# Side-chain swaps in a minibinder against the picA locus protein of Rhizobium radiobacter

A tryptophan on one of the target's helices stood out in the binding site, surrounded by side chains from both a helix and a loop of the binder. The target was the 24.9 kDa protein in the picA locus of Rhizobium radiobacter, and the designs were a ranked series of variants of an 81-residue minibinder. All structures and binding effects described here were computed, and none was measured.

Target sequence: MGLPFQIEYGQTTGRPELIEDALRQFSAALALTADAGGLYVHGYDESRNQRWANPASGKSPAIWARAVGWLAMALVDALVILPDDSATAELRERTRRLLAGIIARQTQAGLWMQVLDNQGLAGNYAETSASAMFAYALLRAARLGLLRGEEAKAALSAGRQALAALLETRLELDEQGVARLTGIVHVAGLGGFDGNYRDGTPDYYLTEPVVSDDAKGVGPLMMAYAESLLLAR

Starting binder sequence: SEIADLIEIVFDLFRVAALELAREADDPELRRAARAAARNMMRELDRDPSDDETIEIMRRFGSSVMGHFADHTGEAWWMRH

Computed backbone of the complex, before any changes:
Amino acid sequence: MGLPFQIEYGQTTGRPELIEDALRQFSAALALTADAGGLYVHGYDESRNQRWANPASGKSPAIWARAVGWLAMALVDALVILPDDSATAELRERTRRLLAGIIARQTQAGLWMQVLDNQGLAGNYAETSASAMFAYALLRAARLGLLRGEEAKAALSAGRQALAALLETRLELDEQGVARLTGIVHVAGLGGFDGNYRDGTPDYYLTEPVVSDDAKGVGPLMMAYAESLLLAR
Amino acid sequence: SEIADLIEIVFDLFRVAALELAREADDPELRRAARAAARNMMRELDRDPSDDETIEIMRRFGSSVMGHFADHTGEAWWMRH
Repeated sequence: MGLPFQIEYGQTTGRPELIEDALRQFSAALALTADAGGLYVHGYDESRNQRWANPASGKSPAIWARAVGWLAMALVDALVILPDDSATAELRERTRRLLAGIIARQTQAGLWMQVLDNQGLAGNYAETSASAMFAYALLRAARLGLLRGEEAKAALSAGRQALAALLETRLELDEQGVARLTGIVHVAGLGGFDGNYRDGTPDYYLTEPVVSDDAKGVGPLMMAYAESLLLAR
Repeated sequence: SEIADLIEIVFDLFRVAALELAREADDPELRRAARAAARNMMRELDRDPSDDETIEIMRRFGSSVMGHFADHTGEAWWMRH
């Protein structure tokens, strides 16, 4: 069950301990995966025993875009339904900084790279699902007031640019009019899986298959497009 | 209209993605949920919804599939801990 759902459930059932627990989990996740560049690494290993984990910090070494996308969507969804008070102030500030960091890494084409913070990495590519997740988070944060003033203007500009780029360059129609959404990394993770070890390096994230029509890209595209339509009203 | 055409394309993308998920997923519950999502969305669209209702359908079904993936894939490290 996701943390935004737990918060909503706590609100509707009058169980504030669920809300407090979700806020603690967000705060812990951000603290344990924080990167100096204002983004968040993919994972943290408390034991530091995993080969992917930095032996001092426990953190994985790369900024994987879709991992940041999951985090950004969850934070925005949670904060837009919570009161703006002292209990959420630090999380709101961290979320605003994360969204600014995402905007700062938007490519000239309007999308975001698979390894988010290294546009010059050989073999890196603009990844559709994370780009859609970021578009959703930015448009929603501006529409519902998590970002205001100049921050909201920047988020609207970036989110609209991203959505336009996705629809222009990643949405394909064949001669029969059947639609495809291209450029989605199928999956990624950390550690051992199916006889392979995923070491969390930047290059590792470039090895995973790129597919069409994966729900992890299509879902956020739908959500981002819906936000854009709501903003047009 | 151009907007109406794009909306239909986006719903077709979702239907395709949900059916593909239903074919590929190892978890039988996820397969059933994916097929049900495609059916339920199409049933709601067949009621000839208003523009506002159509946007809500789009948001709700997009969000629904993400919730199932968030729980199943474990890609978001912090969601497992």

The binder's first and third helices lay across a largely nonpolar target surface around Met222 and Tyr225. The end of the third helix and the C-terminal loop gathered around the tryptophan, target Trp70. Each round made one or two swaps in the working design, the best binder up to that point, and was judged against it.

## The C-terminal loop and the first helix

Round 1 made the swap Met79→Arg in the binder's loop, where methionine had no steady target contact. The variant was predicted to bind far worse. Arginine formed a hydrogen bond to the backbone of target Met1, while the distant binder residues Val10 and Leu13 lost some packing. The local contacts did not explain so large a penalty.

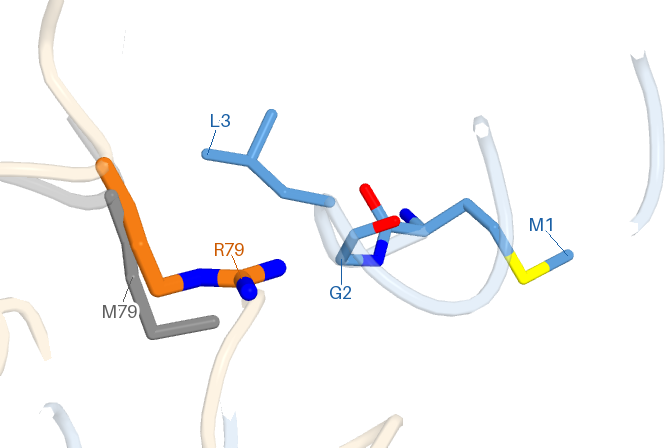
Met79→Arg near target Met1, Gly2 and Leu3, with the old side chain gray, the new one orange and target residues blue. Only one of the repeated predictions is pictured each time, with dashes for its possible hydrogen bonds; some don't hold up in repeat predictions, and the text doesn't count them.

Round 2 combined Leu13→Ile in the first helix with Ser63→Trp in the third. Leu13 had rested against target Leu171, Ala179, Arg180 and Leu181, whereas Ser63 only grazed target Met223. The pair was predicted to destabilize the complex severely, and no reliable pose emerged. Either isoleucine's branching near the backbone or tryptophan's bulk could have spoiled the fit.

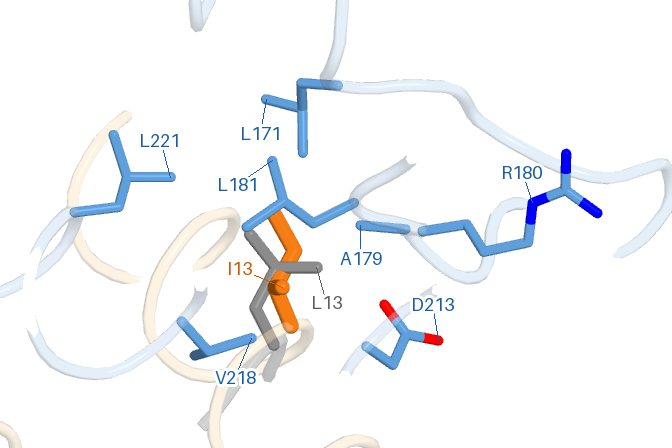
Leu13→Ile among target Leu171, Ala179, Arg180 and Leu181.

In round 3, Leu6→Tyr replaced a first-helix contact with target Leu167 and Tyr225, and Met41→Phe changed a second-helix residue that just reached target Met222. Predicted binding was much worse. Tyr6 kept both partners and added target Leu171, and Phe41 remained marginal. Binder Ile7, Ile9 and Phe11 each lost packing, suggesting that the added bulk had disturbed the seating of the first helix.

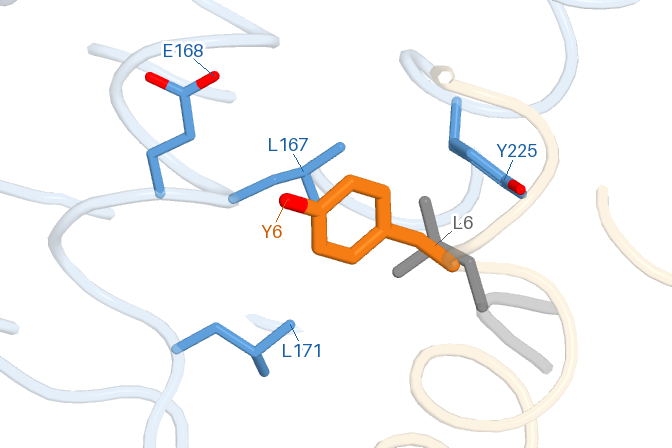
Leu6→Tyr beside target Leu167, Leu171 and Tyr225.

Round 4 paired Phe14→Tyr with Asp51→Thr. Phe14, in the first helix, had leaned on target Met222, and Asp51, in the third, had no steady partner. Together the swaps were predicted to be very harmful. Tyr14 touched target Val218, Gly219 and Met222, and Thr51 reached target Arg233. Placing a hydroxyl in nonpolar surroundings may have been costly, although that swap was not tested alone.

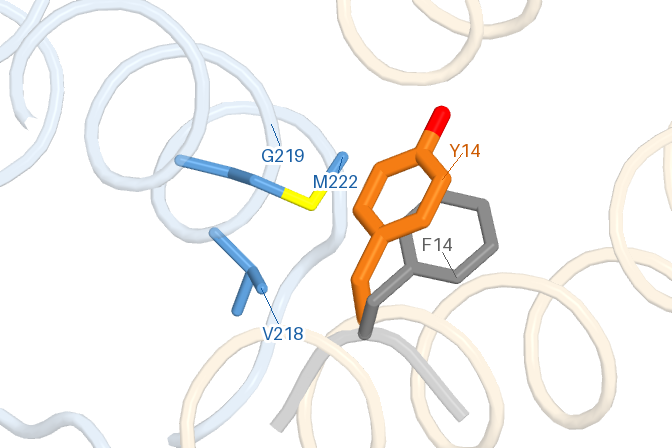
Phe14→Tyr beside target Val218, Gly219 and Met222.

## The surroundings of target Trp70

Round 5 tested Phe69→Trp late in the third helix, where phenylalanine contacted target Trp70, Ala215 and Lys216. This design was predicted to bind far worse. The new ring kept target Trp70 and Lys216 but not Ala215, and binder Leu6 and Ile7 lost contacts at the opposite end of the interface. The larger ring probably could not fit without displacing the binder.

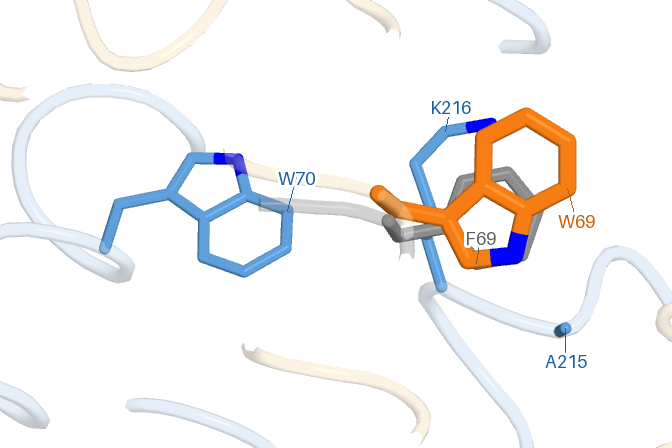
Phe69→Trp with target Trp70, Ala215 and Lys216.

Round 6 joined Ser63→Trp, at the fringe of target Met223, to Trp77→Ile in the loop. Trp77 had lain against target Ala29, Thr33, Gly43 and Tyr44 and hydrogen-bonded to the Tyr44 backbone. The combination was predicted to destabilize the complex greatly and gave no dependable pose. Isoleucine lacks both the broad face and the ring NH of tryptophan, but the swap at position 63 may also have contributed.

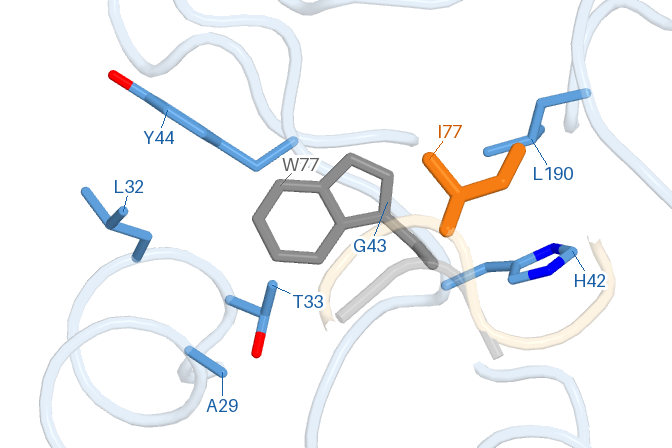
Trp77→Ile near target Ala29, Thr33, Gly43 and Tyr44.

Two third-helix methionines changed in round 7, through Met58→Phe and Met66→Asn. The former had touched target Met222, Tyr225, Ala226 and Leu229, and the latter target Trp70, Lys216, Gly219 and Pro220. The variant was predicted to bind much worse and could not be placed with confidence. A rigid ring, a short polar amide or both were probably poor substitutes for flexible nonpolar chains.

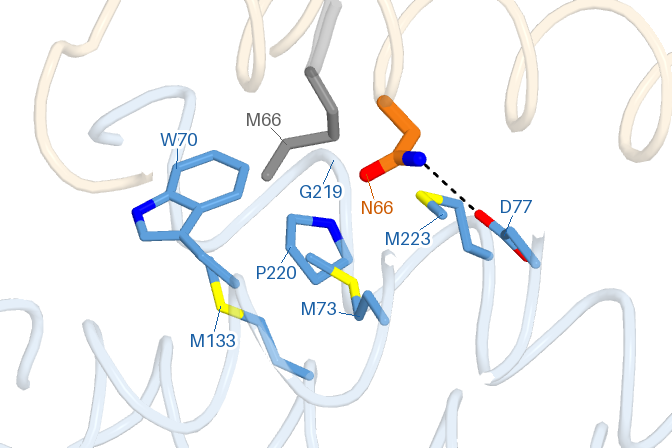
Met66→Asn among target Trp70, Gly219, Pro220 and Met223.

Round 8 made Phe69→Asp, again replacing the ring that lay against target Trp70, Ala215 and Lys216. The swap was predicted to be highly harmful. Aspartate formed a salt bridge with target Lys216, but it lost Trp70 and sat near the like charge of target Asp214. The ion pair apparently could not repay the lost packing and added repulsion.

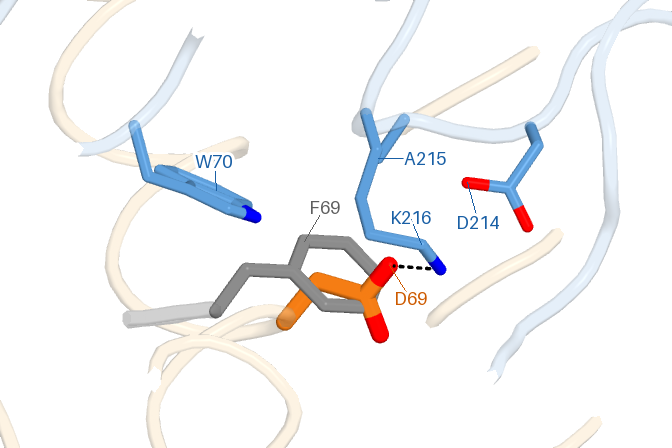
Phe69→Asp with target Trp70, Asp214, Ala215 and Lys216.

Round 9 introduced Glu75→Ile in the loop. The glutamate had a salt bridge to target Arg66, a hydrogen bond to target Trp70, a backbone hydrogen bond to target His42, and packing against target Trp64 and Lys216. Binding was predicted to be far worse, with no trustworthy pose. The likely cause was that a hydrocarbon side chain could not maintain this polar network.

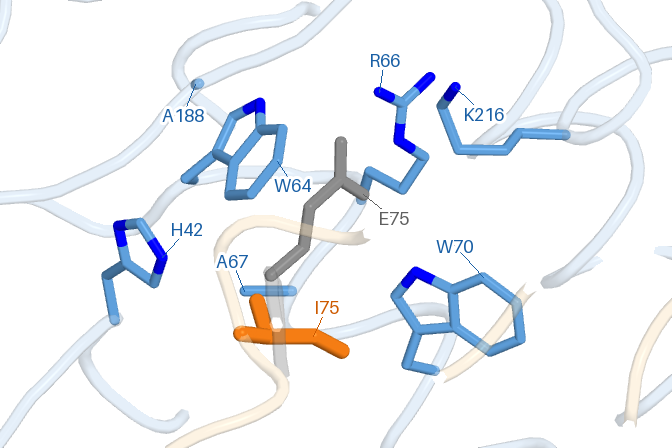
Glu75→Ile among target His42, Trp64, Arg66, Trp70 and Lys216.

In round 10, Glu75→Lys altered the same network, while Asp52→Phe replaced the third helix's salt-bridge partner for target Arg233. The swaps were predicted to destabilize the complex strongly, and the resulting pose was uncertain. Both removed an acid from beside a target arginine, and lysine would be expected to repel target Arg66, but their effects could not be separated.

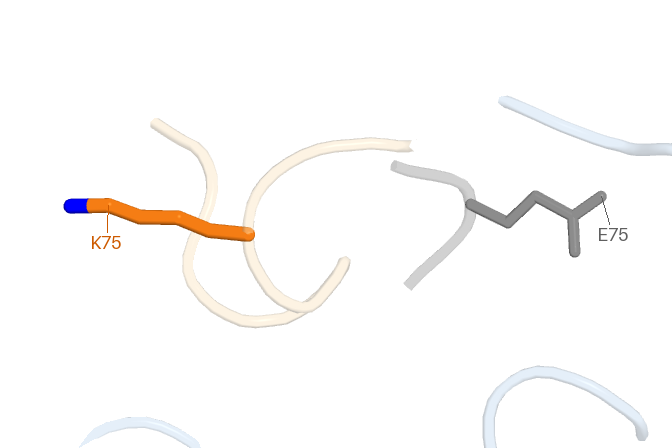
Glu75→Lys, with the old binder laid onto the new pose and no target residue near enough to draw.

## The first helix and the nonpolar surface around target Met222

Round 11 made Phe14→Arg at the binder's contact with target Met222. The design was predicted to bind much worse. Arginine turned to target Asp213, Asp214 and Val218, hydrogen-bonding to the Asp213 backbone. The pose shifted, and binder Leu6 and Ile7 came off target Tyr225. Together with round 4, this suggested that position 14 was suited to a wholly nonpolar side chain.

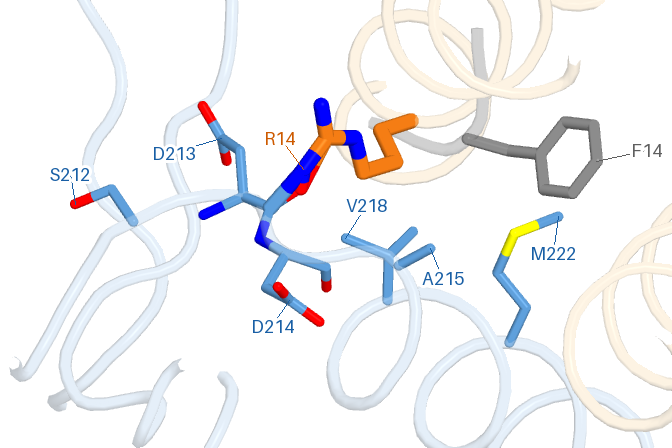
Phe14→Arg near target Asp213, Asp214, Val218 and Met222.

Round 12 combined Leu13→Trp, facing target Leu171 and the strand from Ala179 to Leu181, with Phe69→Gln, facing target Trp70, Ala215 and Lys216. The pair was predicted to be very harmful. Both new residues kept the old partners and added hydrogen bonds, Trp13 to target Ala179 and Asp213 and Gln69 to target Lys216. However, binder Leu6 lost its packing, so the local gains may have come at the expense of the overall fit.

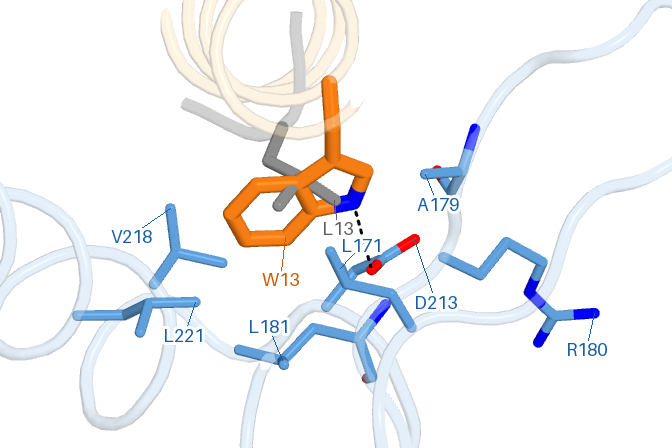
Leu13→Trp among target Leu171, Ala179, Leu181, Asp213 and Val218.

Round 13 made Leu6→Ile and Val10→Leu, a turn apart on the first helix. Leu6 had contacted target Leu167 and Tyr225, and Val10 target Met222 and Tyr225. This variant was predicted to bind far better and replaced the starting binder as the working design. Both positions kept their partners, and Leu10 also reached target Leu221. The longer side chain plausibly filled spare nonpolar space, though neither swap could be credited alone.

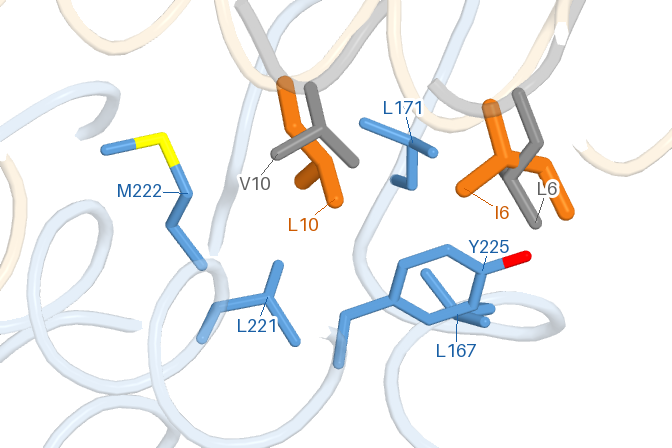
Val10→Leu and Leu6→Ile against target Leu167, Leu221, Met222 and Tyr225.

## The flanks of the helices

Round 14 tested Arg59→Leu and Asp71→Ala in the third helix. Arg59 had touched target Ala226 near the like charges of target Arg140 and Arg143, and Asp71 had hydrogen-bonded to the backbone of target Met1. The swaps were predicted to be harmless but of no clear benefit, and were not kept. Leu59 lay against target Met223, Ala226 and Glu227, while Ala71 touched Met1 without the hydrogen bond. Relief of repulsion may have offset that loss, or both changes may have mattered little.

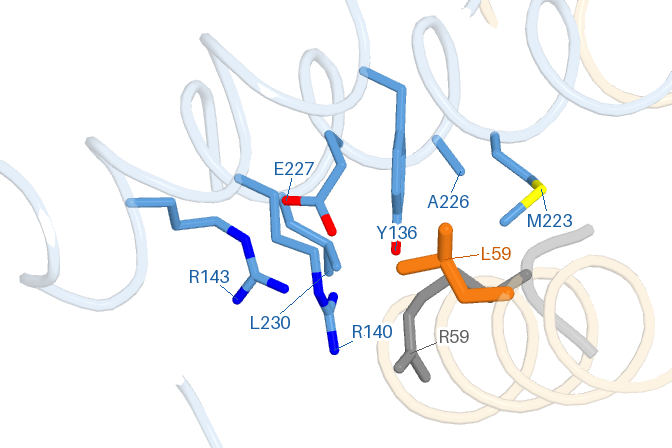
Arg59→Leu near target Arg140, Arg143, Met223, Ala226 and Glu227.

In round 15, Ile7→Tyr changed a contact with target Tyr225 and Leu229, and Ser63→Met lengthened the residue that skimmed target Met223. Predicted binding was worse, so the working design stood. Tyr7 retained both partners and Met63 settled against Met223, but binder Ile6 lost target Leu167 and binder Phe69 lost target Trp70. The extra volume may have loosened the neighboring packing.

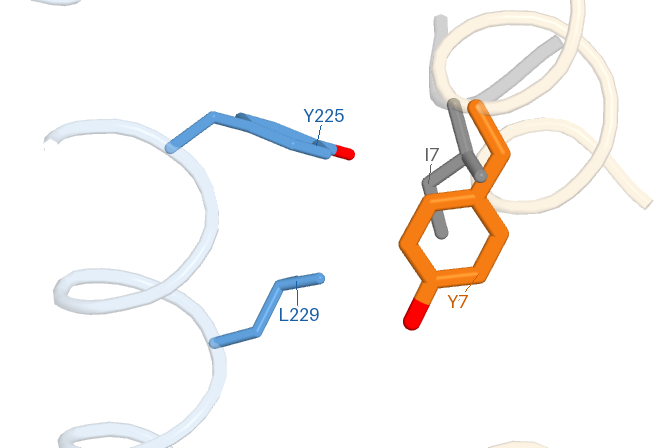
Ile7→Tyr beside target Tyr225 and Leu229.

Round 16 made Val16→Lys at a first-helix position that had no steady target contact in the working design. The swap was predicted to stabilize the complex and was carried forward. Lysine only brushed target Val178, so direct contacts did not explain the gain. A charged, helix-favoring residue may have suited this edge better than valine, perhaps aided by nearby target Asp213, although no salt bridge appeared.

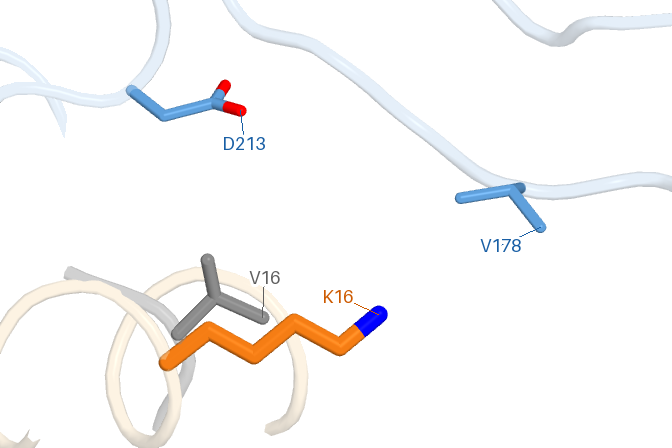
Val16→Lys near target Val178 and Asp213.

## The C-terminal loop and the patch around target Ala215

Round 17 paired Phe69→Ile with Met79→Leu. Phe69 still contacted target Trp70, Ala215 and Lys216, and Met79 now touched target Gly2. The pair was predicted to be slightly helpful, and both swaps entered the working design. Ile69 kept target Trp70 and Lys216, Leu79 met target Met1, and the hydrogen bond from binder Trp77 moved from the backbone of target Tyr44 to that of His42. Moderately sized nonpolar residues seemed acceptable at both positions, but the source of the small gain was unresolved.

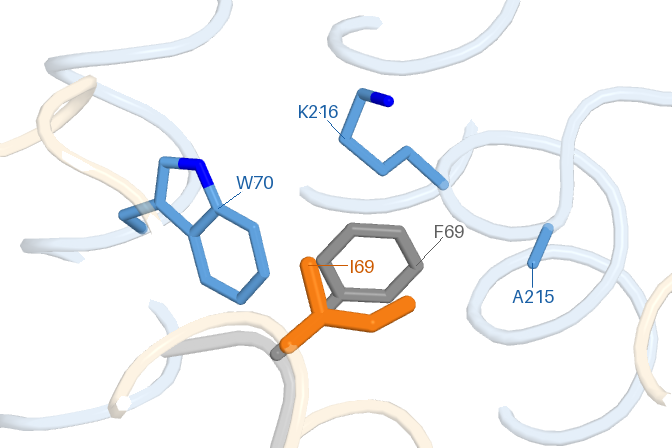
Phe69→Ile with target Trp70, Ala215 and Lys216.

Round 18 combined Ala17→Leu in the first helix with Trp77→Ile. Ala17 had sat against target Ala215 and Val218, and Trp77 against target Thr33, Gly43 and Tyr44, with its hydrogen bond to His42. The variant was predicted to bind worse and was set aside. Leu17 traded target Ala215 for Asp213, while Ile77 kept only target Gly43. Lost loop packing was a plausible cause, consistent with round 6, but crowding by Leu17 was also possible because binder Leu13 and Phe14 lost contacts.

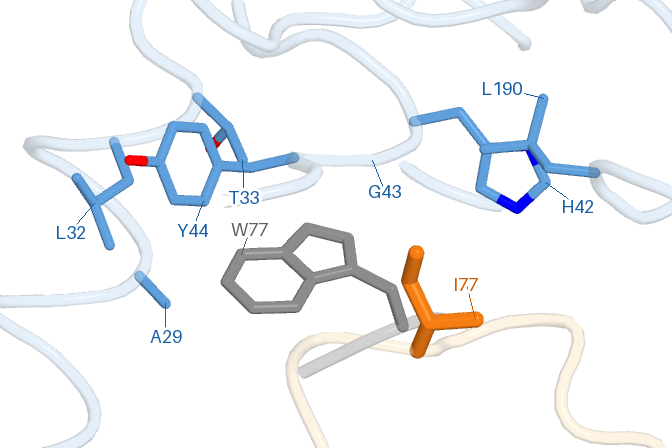
Trp77→Ile near target Thr33, His42, Gly43 and Tyr44.

## The whole interface

The best design overall was that of round 17, carrying Leu6→Ile, Val10→Leu, Val16→Lys, Phe69→Ile and Met79→Leu. It was predicted to bind far better than the starting binder, and its interface was modelled with confidence.

Final binder sequence: SEIADIIEILFDLFRKAALELAREADDPELRRAARAAARNMMRELDRDPSDDETIEIMRRFGSSVMGHIADHTGEAWWLRH

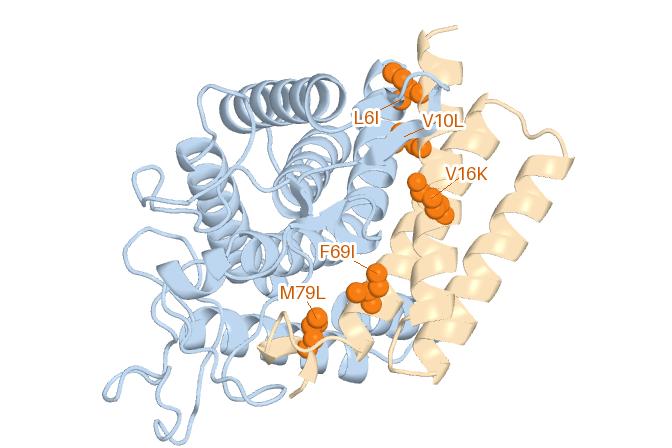
The final complex, with the target pale blue, the binder pale orange and the side chains that differ from the start as orange spheres.

The predictions favored a closely fitted nonpolar face over target Val218, Leu221, Met222 and Tyr225. On the binder this meant aliphatic side chains at positions 6, 7, 10 and 13, phenylalanine at 14 and alanine at 17, with lysine on the edge at 16. The third helix supplied Met58, Met66 and a nonpolar residue no larger than phenylalanine at 69, while Asp52 paired with target Arg233. In the binder's loop, the predictions favored Glu75 for its bonds to target Arg66 and Trp70, tryptophan at 77, and leucine or methionine at 79. Many of these preferences rested on paired swaps, and binder Ile55 and Trp78 packed against the target but were never varied.

The predictions argued against arginine at binder positions 14 and 79, aspartate or tryptophan at 69, and loss of the acid at 75. Less directly, they disfavored aromatic bulk at 6, 7 and 13 and large side chains at 63. An added hydrogen bond or salt bridge did not by itself mean better predicted binding, and the favored designs were those that left the nonpolar packing largely intact at both ends of the site.